# Mutating a nanobody against the esterase YbfF

The target was the bacterial esterase YbfF: MHYVSTGQGPAVVLIHGLFGNLDNLKNLANALEPHYQVIRVDLPNHGQSQHWQQMDYPQLAQECVNLLSTLAIPEAHFVGHSMGGKVAMALALLHPEKVTSLVVADIAPVSYSPRHQKVFAGLTSLPLDSKTTRKTALEHLLAADIDVGTAQFLLKNLQRTDTGFEWKMNLAGLIENYPQIIGWDMPNNSFNKPCFFIRGGESEYVTAEHTDAIMQQFPKVSAKTINGTGHWLHAQKPEIFNRLVVEFIDKHSV

The starting nanobody, numbered sequentially rather than by an antibody scheme, was: QVQLVQSGGGLVQAGGSLRLSCAASVRISSLVFMGWYRQAPGKQRELVADITGGGSTIYADSGKGRFTISRDNAKNTVYLQMNRLKPEDTAVYYCHAIEFGRNSGLAWGQGTQVTVSS

Modelled complex:
């Protein structure tokens, strides 16, 4: 698994969401690195990490364990956004001894309905030849009824080549594993260490209906809503998001 | 251009079953998705189920647990098994497919009426 490590001190691992990469969490890493060793990862099938044919949350959790072993880190704080939050939750449930504390950004430990069909249609139909520009790529995704924030996020995966563009992520592999990505088939156990759930006030990813599922598996939970943000809360209000995360990790770091 | 030919559908009593079929003019393993949308009178076309070229299945909430999508690669055919049908499942069901590299190349079948009587 590709990673970037910065700073010194107790370890904090930052995990991006679906179609992301380790640069998505650089702002948070900058806020943490004065006092922590911050490790940002590219999940398998994303960024510069290896491509997998099959992918599920137990496998992704084990890859995080392997990363800690490679770095000689016995345990760390984990911060995950969206899919990365599900990876961090799966790790906390399957390998609790590796997790000092847990921060989950705008995702719940539940199965979600499919919601990425327009995104997949837009990404797979985008022309990748030499006539494509970043401007025409954005226009293409907007025409596929993808909101501007999501379209700009997705285009961070668009990489220039000698003959046009290519996707950095394993798009075909992510499509194939989409049922596992949106699913939640974890053991019915609990993580009994501190955890913090942060939601966007305008996001529908975490709602009141998810409270029971969260508390069943994460009984030591506290929660905050960042008003005026959606699913991309860490990018929309980074100063507030970073302060909440830093304060939580400071409180539980000894 | 991929061509999609649908069969199946018709009238059924509530609680009954139907099986829809859709044959593709290309190997379904070469497609991004192949599956069904439906459109009830006065409503927008909505996803029912999809299957990927690799065989992974995706279901919308409306038919989850009652509908099963499957494929036969040798016949280039995808099936939708619909069980415990309800009157609200009444719609025109459209087979669809998405190919890699097609800018607007969504392919649609001709449509099949499904009517569920109470």
């Amino acid at each position: 698994m590709h990673y970037v490590s910065t700073g010194q001190g107790p370890a904090v691992v930052l995990i991006h969401g679906l179609f992301g990469n380790l640069d998505n969490l650089k702002n948070l890493a900058n806020a943490l690195e004065p006092h922590y060793q911050v490790i940002r990862v590219d999940l398998p099938n994303h960024g510069q990490s290896q491509h997998w044919q099959q992918m599920d949350y137990p496998q992704l959790a084990q890859e995080c364990v392997n990363l800690l072993s490679t770095l000689a880190i016995p345990e760390a704080h984990f911060v995950g956004h969206s899919m990365g939050g599900k990876v961090a939750m799966a790790l906390a449930l399957l390998h609790p001894e590796k997790v000092t504390s847990l921060v989950v950004a705008d995702i719940a430990p539940v199965s979600y309905s499919p919601r990425h069909q327009k995104v997949f249609a837009g990404l797979t139909s985008l022309p990748l030849d030499s006539k494509t520009t970043r401007k025409t790529a954005l226009e293409h995704l907007l025409a596929a009824d993808i909101d501007v924030g999501t379209a700009q996020f997705l285009l961070k995966n668009l990489q220039r080549t000698d003959t046009g563009f290519e996707w950095k992520m394993n798009l075909a592999g992510l499509i194939e594993n989409y049922p596992q990505i949106i699913g939640w088939d974890m053991p019915n156990n609990s993580f009994n260490k501190p955890c913090f759930f942060i939601r966007g006030g305008e996001s529908e990813y975490v709602t009141a209906e998810h409270t029971d599922a969260i508390m069943q598996q994460f009984p030591k939970v506290s929660a905050k809503t960042i008003n005026g943000t959606g699913h991309w809360l860490h990018a929309q209000k980074p100063e507030i998001f970073n302060r909440l995360v830093v304060e939580f990790i400071d409180k539980h770091s000894v | 251009q991929v061509q999609l030919v649908q069969s199946g559908g018709g009238l059924v009593q509530a609680g009954g079953s139907l099986r829809l079929s859709c044959a593709a003019s290309v190997r379904i393993s070469s497609l991004v998705f192949m599956g069904w949308y439906r459109q009830a009178p006065g409503k927008q076309r909505e996803l029912v189920a999809d299957i990927t070229g690799g065989g992974s299945t995706i279901y919308a909430d409306s038919g989850k647990g009652r509908f099963t999508i499957s494929r036969d690669n040798a016949k280039n055919t995808v099936y939708l098994q619909m069980n415990r049908l309800k009157p609200e499942d009444t719609a025109v069901y459209y087979c669809h497919a998405i190919e890699f590299g097609r800018n607007s190349g969504l392919a649609w079948g001709q449509g099949t009426q499904v009517t569920v009587s109470s």

Every structure and binding effect described here was computed, and none was measured.

## Positions in CDR3 and CDR1

The first candidate, E99Y in CDR3, gave a predicted loss. The original glutamate had no lasting contact with the target, and the tyrosine version could not be placed reliably against YbfF, so the contacts offered no explanation. The starting design remained the incumbent, the best design so far.

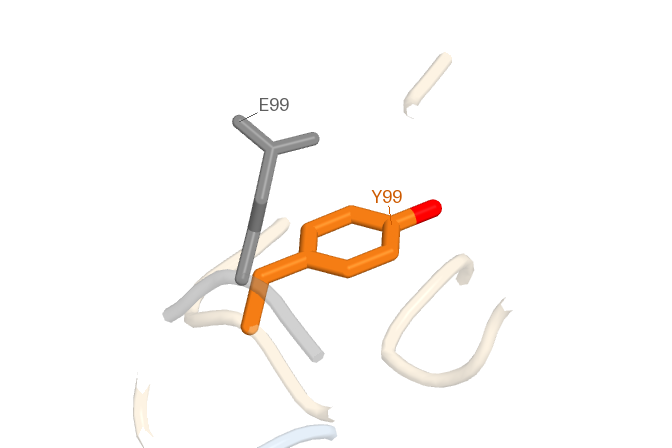
E99Y is shown with the old side chain in gray and the new one in orange; target residues, blue in the close-ups, are too distant to appear here. Dashes in these pictures mark polar contacts in a single prediction; the text counts only contacts that most of the models share.

With V32P in CDR1, the modelled interface improved. Valine had rested against target T124 and I175, while proline kept only T124. That change did not account for the gain, though proline restricts the backbone and may have steadied the loop. This candidate became the incumbent.

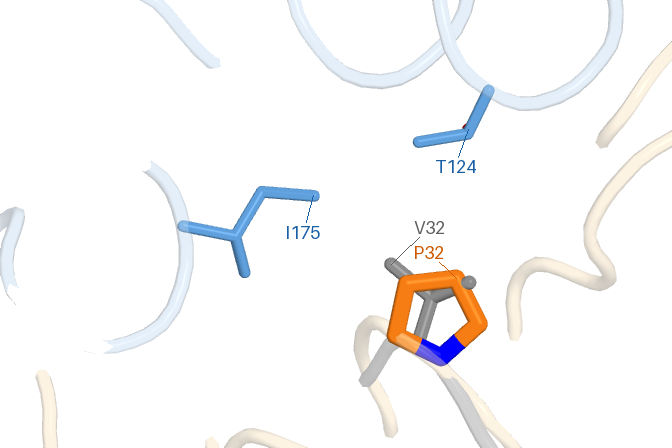
V32P is shown beside target T124 and I175.

## CDR2 and CDR3 around target I175 and E176

Next came D50M+T52R+G54I, all in CDR2, and a large predicted loss. In the incumbent, binder D50 had only grazed target Q117, but T52 lay against target I175 and hydrogen-bonded to target E176, which also bonded to the backbone of binder G54. The candidate had no dependable binding position. The larger side chains may have crowded this polar patch, but the loss could not be assigned to any one of them, and none was kept.

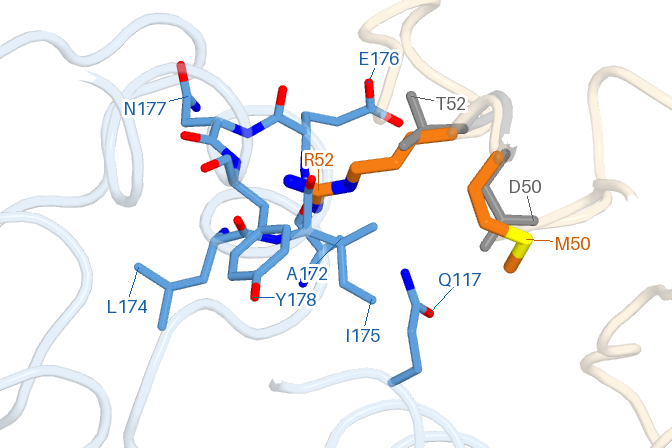
T52R and D50M are overlaid on the incumbent's pose, near target residues including Q117, I175 and E176.

G54R alone left the modelled interface about level. Arginine preserved the backbone hydrogen bond to target E176, leaned against that residue and added a hydrogen bond to target Q53. Position 54 evidently had room for a long side chain, but the added contacts brought no clear benefit, perhaps because holding a flexible arginine in place has its own cost. The incumbent kept glycine.

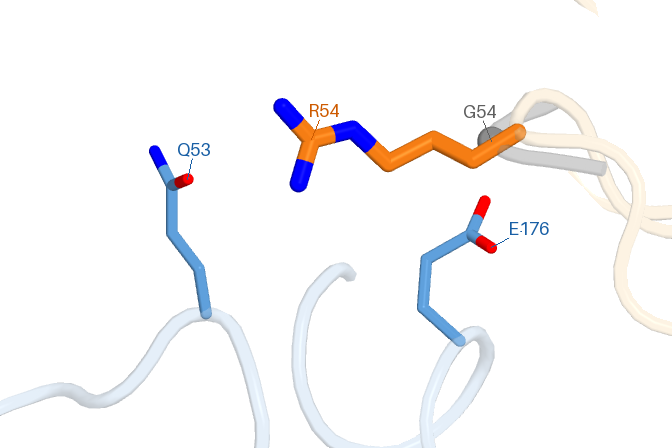
G54R is shown with target Q53 and E176.

The combination S56N+E99Y+F100W, spanning CDR2 and CDR3, produced a large predicted gain and became the incumbent. Binder N56 retained serine's hydrogen bonding to the backbone and side chain of target E176, though not its packing against E176 and P179. Binder E99 had merely brushed target T124 and S125, whereas Y99 hydrogen-bonded to T124 through its backbone. Where F100 had rested on target T124, W100 also covered target L171, A172 and I175.

Other contacts shifted too. Binder P32 regained target I175, F33 picked up target Y178, and T52 moved its packing from target I175 to E176. In the framework, L47 left target Q117 and D61 lost its hydrogen bond to target S113. Tryptophan's broad ring over a nonpolar patch was a plausible contributor, but this candidate alone could not separate the mutations. It also showed that E99Y, a loss by itself in the starting design, could be part of a favorable combination.

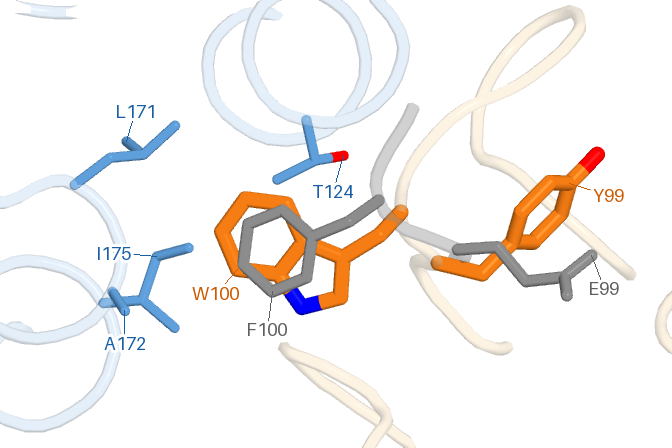
F100W and E99Y are shown with target T124, L171, A172 and I175.

Back in CDR2, G54D made the modelled interface deteriorate sharply. Glycine's backbone had bonded to target E176, and with aspartate no convincing complex emerged. Since arginine had been tolerated here, simply adding a side chain was an unlikely cause. Repulsion between the new negative charge and E176 fitted both results better. The mutation was dropped.

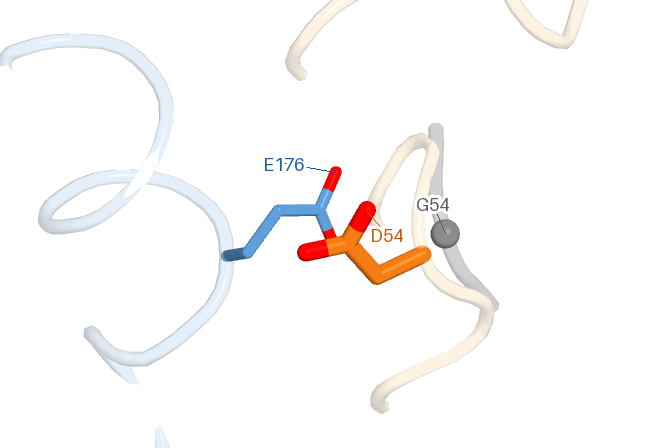
G54D is overlaid on the incumbent's pose beside target E176.

## CDR3 along the target helix from Q117 to S125

W100Q resulted in a predicted loss. Tryptophan had spanned target T124, L171, A172 and I175, while the smaller, polar glutamine scarcely reached T124. Binder F33 also lost target Y178, I98 lost target F120, and Y99 lost its backbone bond to target T124. The return of binder T52 to target I175 and of binder D61 to target S113 did not compensate. This single mutation supported the idea that the patch favored a large aromatic ring, and W100 stayed.

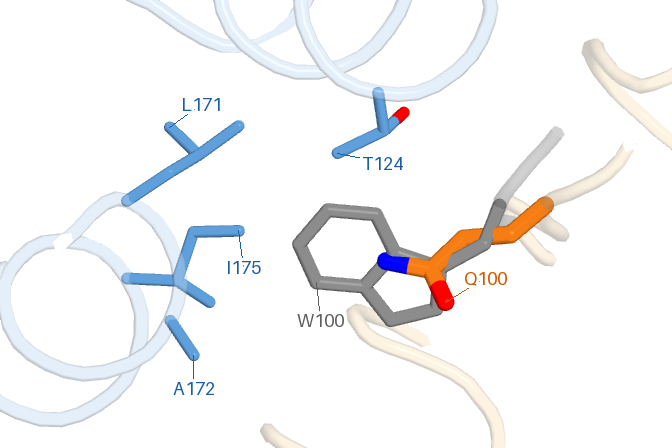
W100Q is shown against target T124, L171, A172 and I175.

R102G made little difference to the prediction. Arginine and glycine each only skimmed target S125, although binder N103 next door lost its backbone hydrogen bond to that serine. The arginine side chain seemed to contribute little overall, but with no gain from removing it, the incumbent stood.

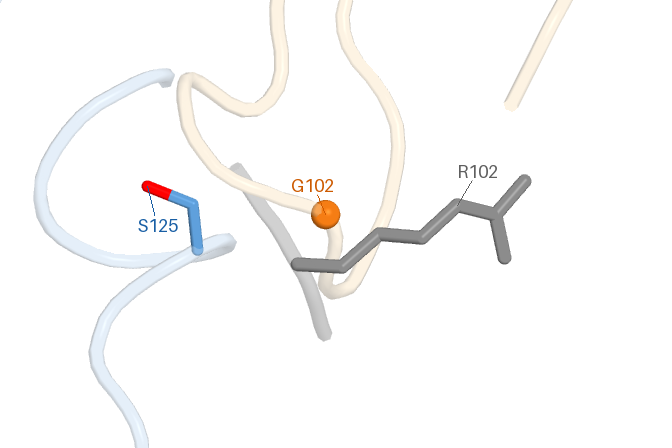
R102G is shown next to target S125.

One residue along, N103G brought a predicted gain and was carried forward. Asparagine and glycine both hydrogen-bonded to target S125 through the backbone, so the contacts did not reveal why. Glycine can adopt backbone angles that are costly for other residues, and it may have let the loop make the same bond with less strain.

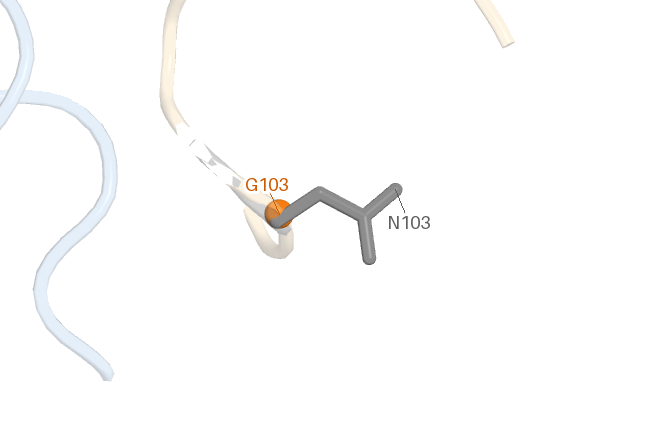
N103G is shown with no target residue near enough to draw.

I98F led to a large predicted loss. Isoleucine had fitted against target Q117, F120 and A121, and phenylalanine kept F120 and A121 but not Q117. The backbone bonds from binder Y99 to target T124 and from binder G103 to target S125 disappeared, as did the contact of binder F33 with target Y178, while binder T52 regained target I175. The rigid ring was probably too bulky for this spot and disturbed how CDR3 lay along the helix. Isoleucine was retained.

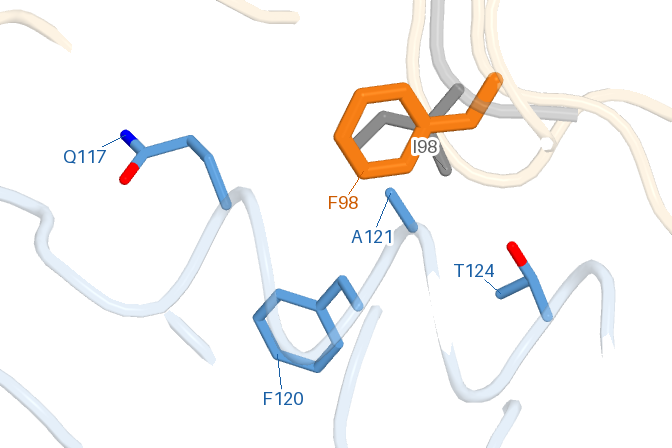
I98F is shown among target Q117, F120, A121 and T124.

With S104V, the modelled interface deteriorated. Serine had made glancing contact with target A121 and S125, and valine did so only with S125. So small a difference hardly explained the result, and the incumbent was unchanged.

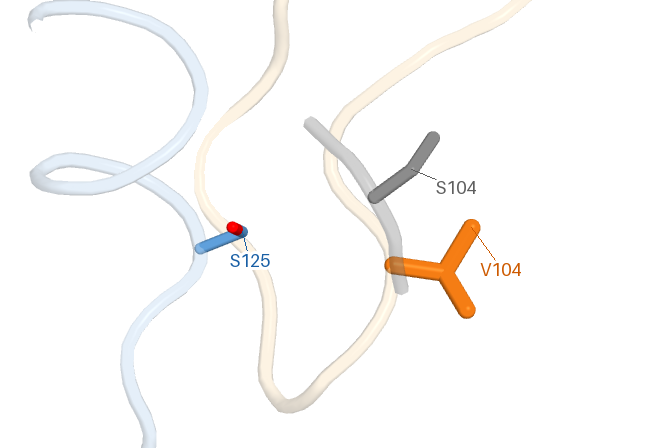
S104V is shown near target S125.

At the same position, S104L gave a predicted loss. Leucine replaced serine's faint contacts by packing against target A143, but a new contact was not enough to make a better design. Together with valine, it suggested that this part of the loop preferred a small or polar residue to a branched hydrophobic one. Serine stayed.

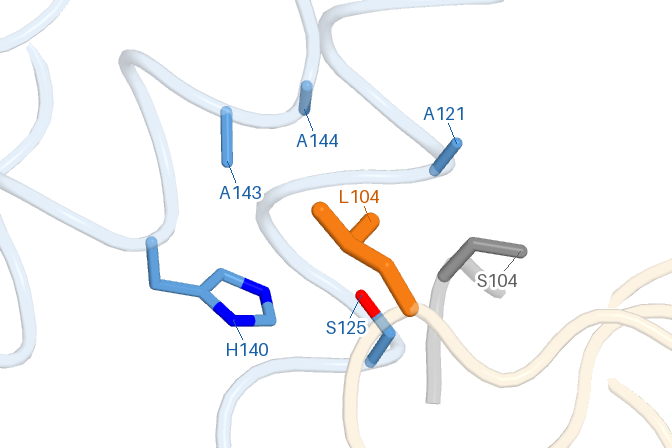
S104L is shown with target A121, S125, H140, A143 and A144.

## Across the three binding loops

T52N, in CDR2, caused the modelled interface to deteriorate greatly. Threonine had both hydrogen-bonded to and pressed against target E176, whereas asparagine held no consistent contact. The nanobody shifted on the target, and binder N56 lost its bond to the E176 side chain. Polarity alone was apparently insufficient: threonine's compact, branched shape may have held its hydroxyl just where the glutamate could accept it. T52 was kept.

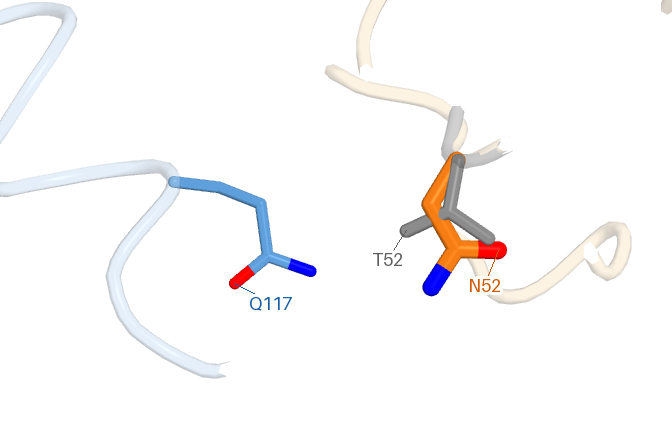
T52N is shown near target Q117, with the incumbent overlaid on the candidate's pose.

In CDR1, F33D produced a large predicted loss and was discarded. Phenylalanine had nestled against target F120, I175 and Y178, and the aspartate version could not be positioned with any certainty. A short, charged side chain would cover little of this largely nonpolar surface and would be costly to remove from water, which probably explained the result.

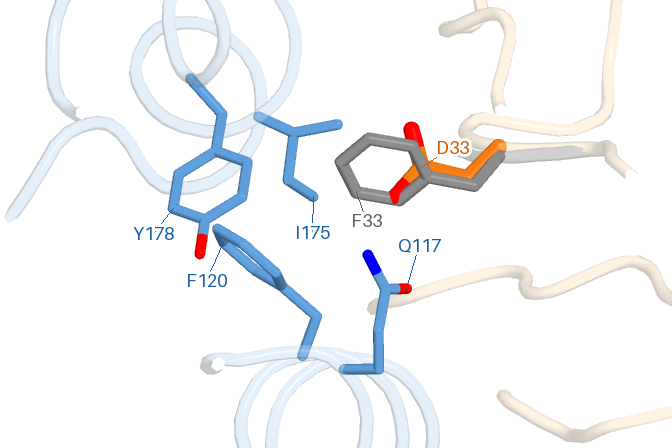
F33D is overlaid on the incumbent's pose among target Q117, F120, I175 and Y178.

After Y99I in CDR3, the modelled interface was about as good as before. Isoleucine made the same backbone hydrogen bond to target T124, suggesting that the tyrosine ring was not essential. Binder T52 gained packing against target I175 and binder I98 against target T124, while binder G103 lost its bond to target S125. The incumbent kept Y99.

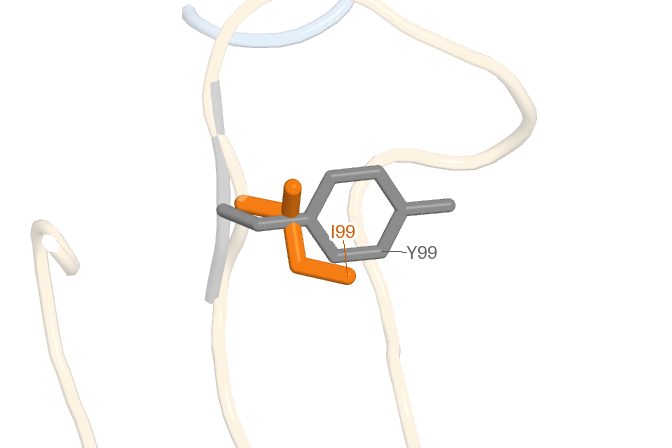
Y99I is shown without target residues, none being close enough to draw.

For I58T in CDR2, the outcome was a large predicted loss. Isoleucine had sat against the rings of target P114, Y178 and P179, and with threonine the binding arrangement became uncertain. Both side chains branch near the backbone, but threonine is shorter and carries a hydroxyl, so the site probably depended on nonpolar bulk. I58 remained.

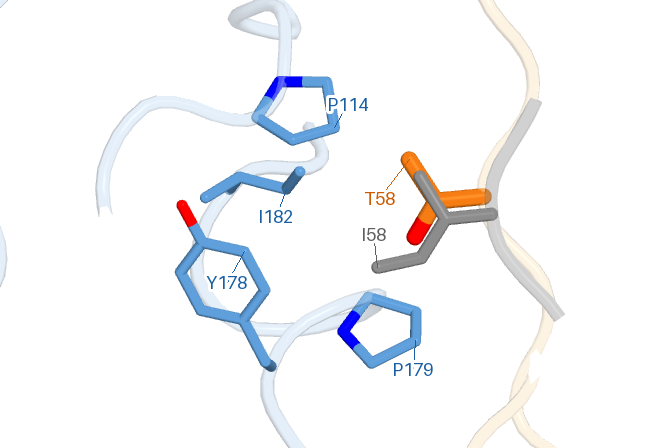
I58T is overlaid on the incumbent's pose with target P114, Y178, P179 and I182.

The adjacent mutation T57H yielded neither a clear predicted gain nor a loss. Threonine and histidine both lay just within reach of target P179, consistent with a side chain that played little part in the interface. The mutation was not adopted.

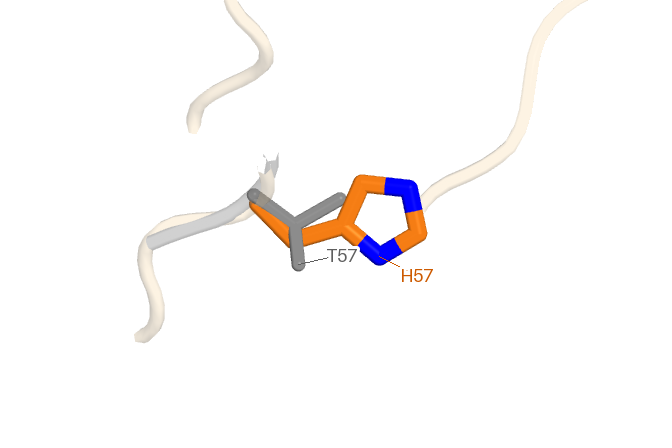
T57H is shown with no target residue within drawing range.

## The whole interface

The best design overall carried V32P+S56N+E99Y+F100W+N103G. It was a large predicted gain over the starting nanobody, and its interface was modelled with confidence.

Its sequence was: QVQLVQSGGGLVQAGGSLRLSCAASVRISSLPFMGWYRQAPGKQRELVADITGGGNTIYADSGKGRFTISRDNAKNTVYLQMNRLKPEDTAVYYCHAIYWGRGSGLAWGQGTQVTVSS

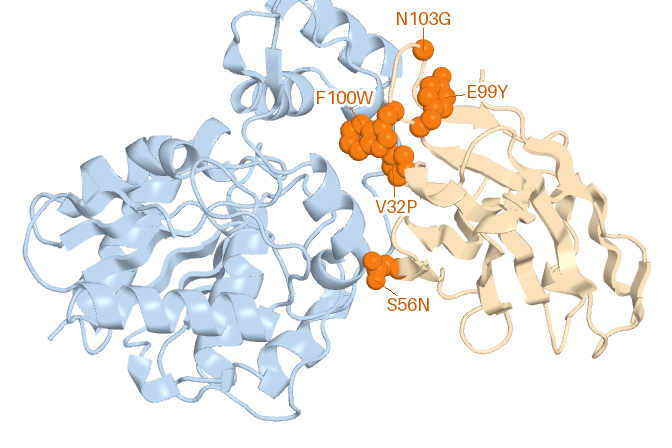
The final complex is shown with the target in pale blue, the binder in pale orange and the side chains that differ from the start as orange spheres.

The predictions favored a binder that covered YbfF's nonpolar patches with well-fitted side chains. That meant an aromatic F33 against target F120, I175 and Y178, and a broad W100 across target T124, L171, A172 and I175. It also meant aliphatic residues at I58, against target P114, Y178 and P179, and at I98, against target Q117, F120 and A121.

They also favored hydrogen bonding from CDR2 to target E176, through the short polar residues T52 and N56 and the backbones of G53 and G54. CDR3 used its backbone, with Y99 and G101 bonding to target T124 and G103 to target S125. Proline at binder position 32 and glycine at 103 each helped, possibly through loop shape. Binder R102 formed a salt bridge with target D129 in the final model, although removing that side chain earlier had changed little.

The changes to avoid, according to the predictions, were polar or charged replacements at binder positions 33, 58 and 100, a negative charge at 54, asparagine at 52, an aromatic ring at 98 and branched hydrophobic residues at 104. Histidine at 57, isoleucine at 99 and arginine at 54 were tolerated but offered no clear predicted gain.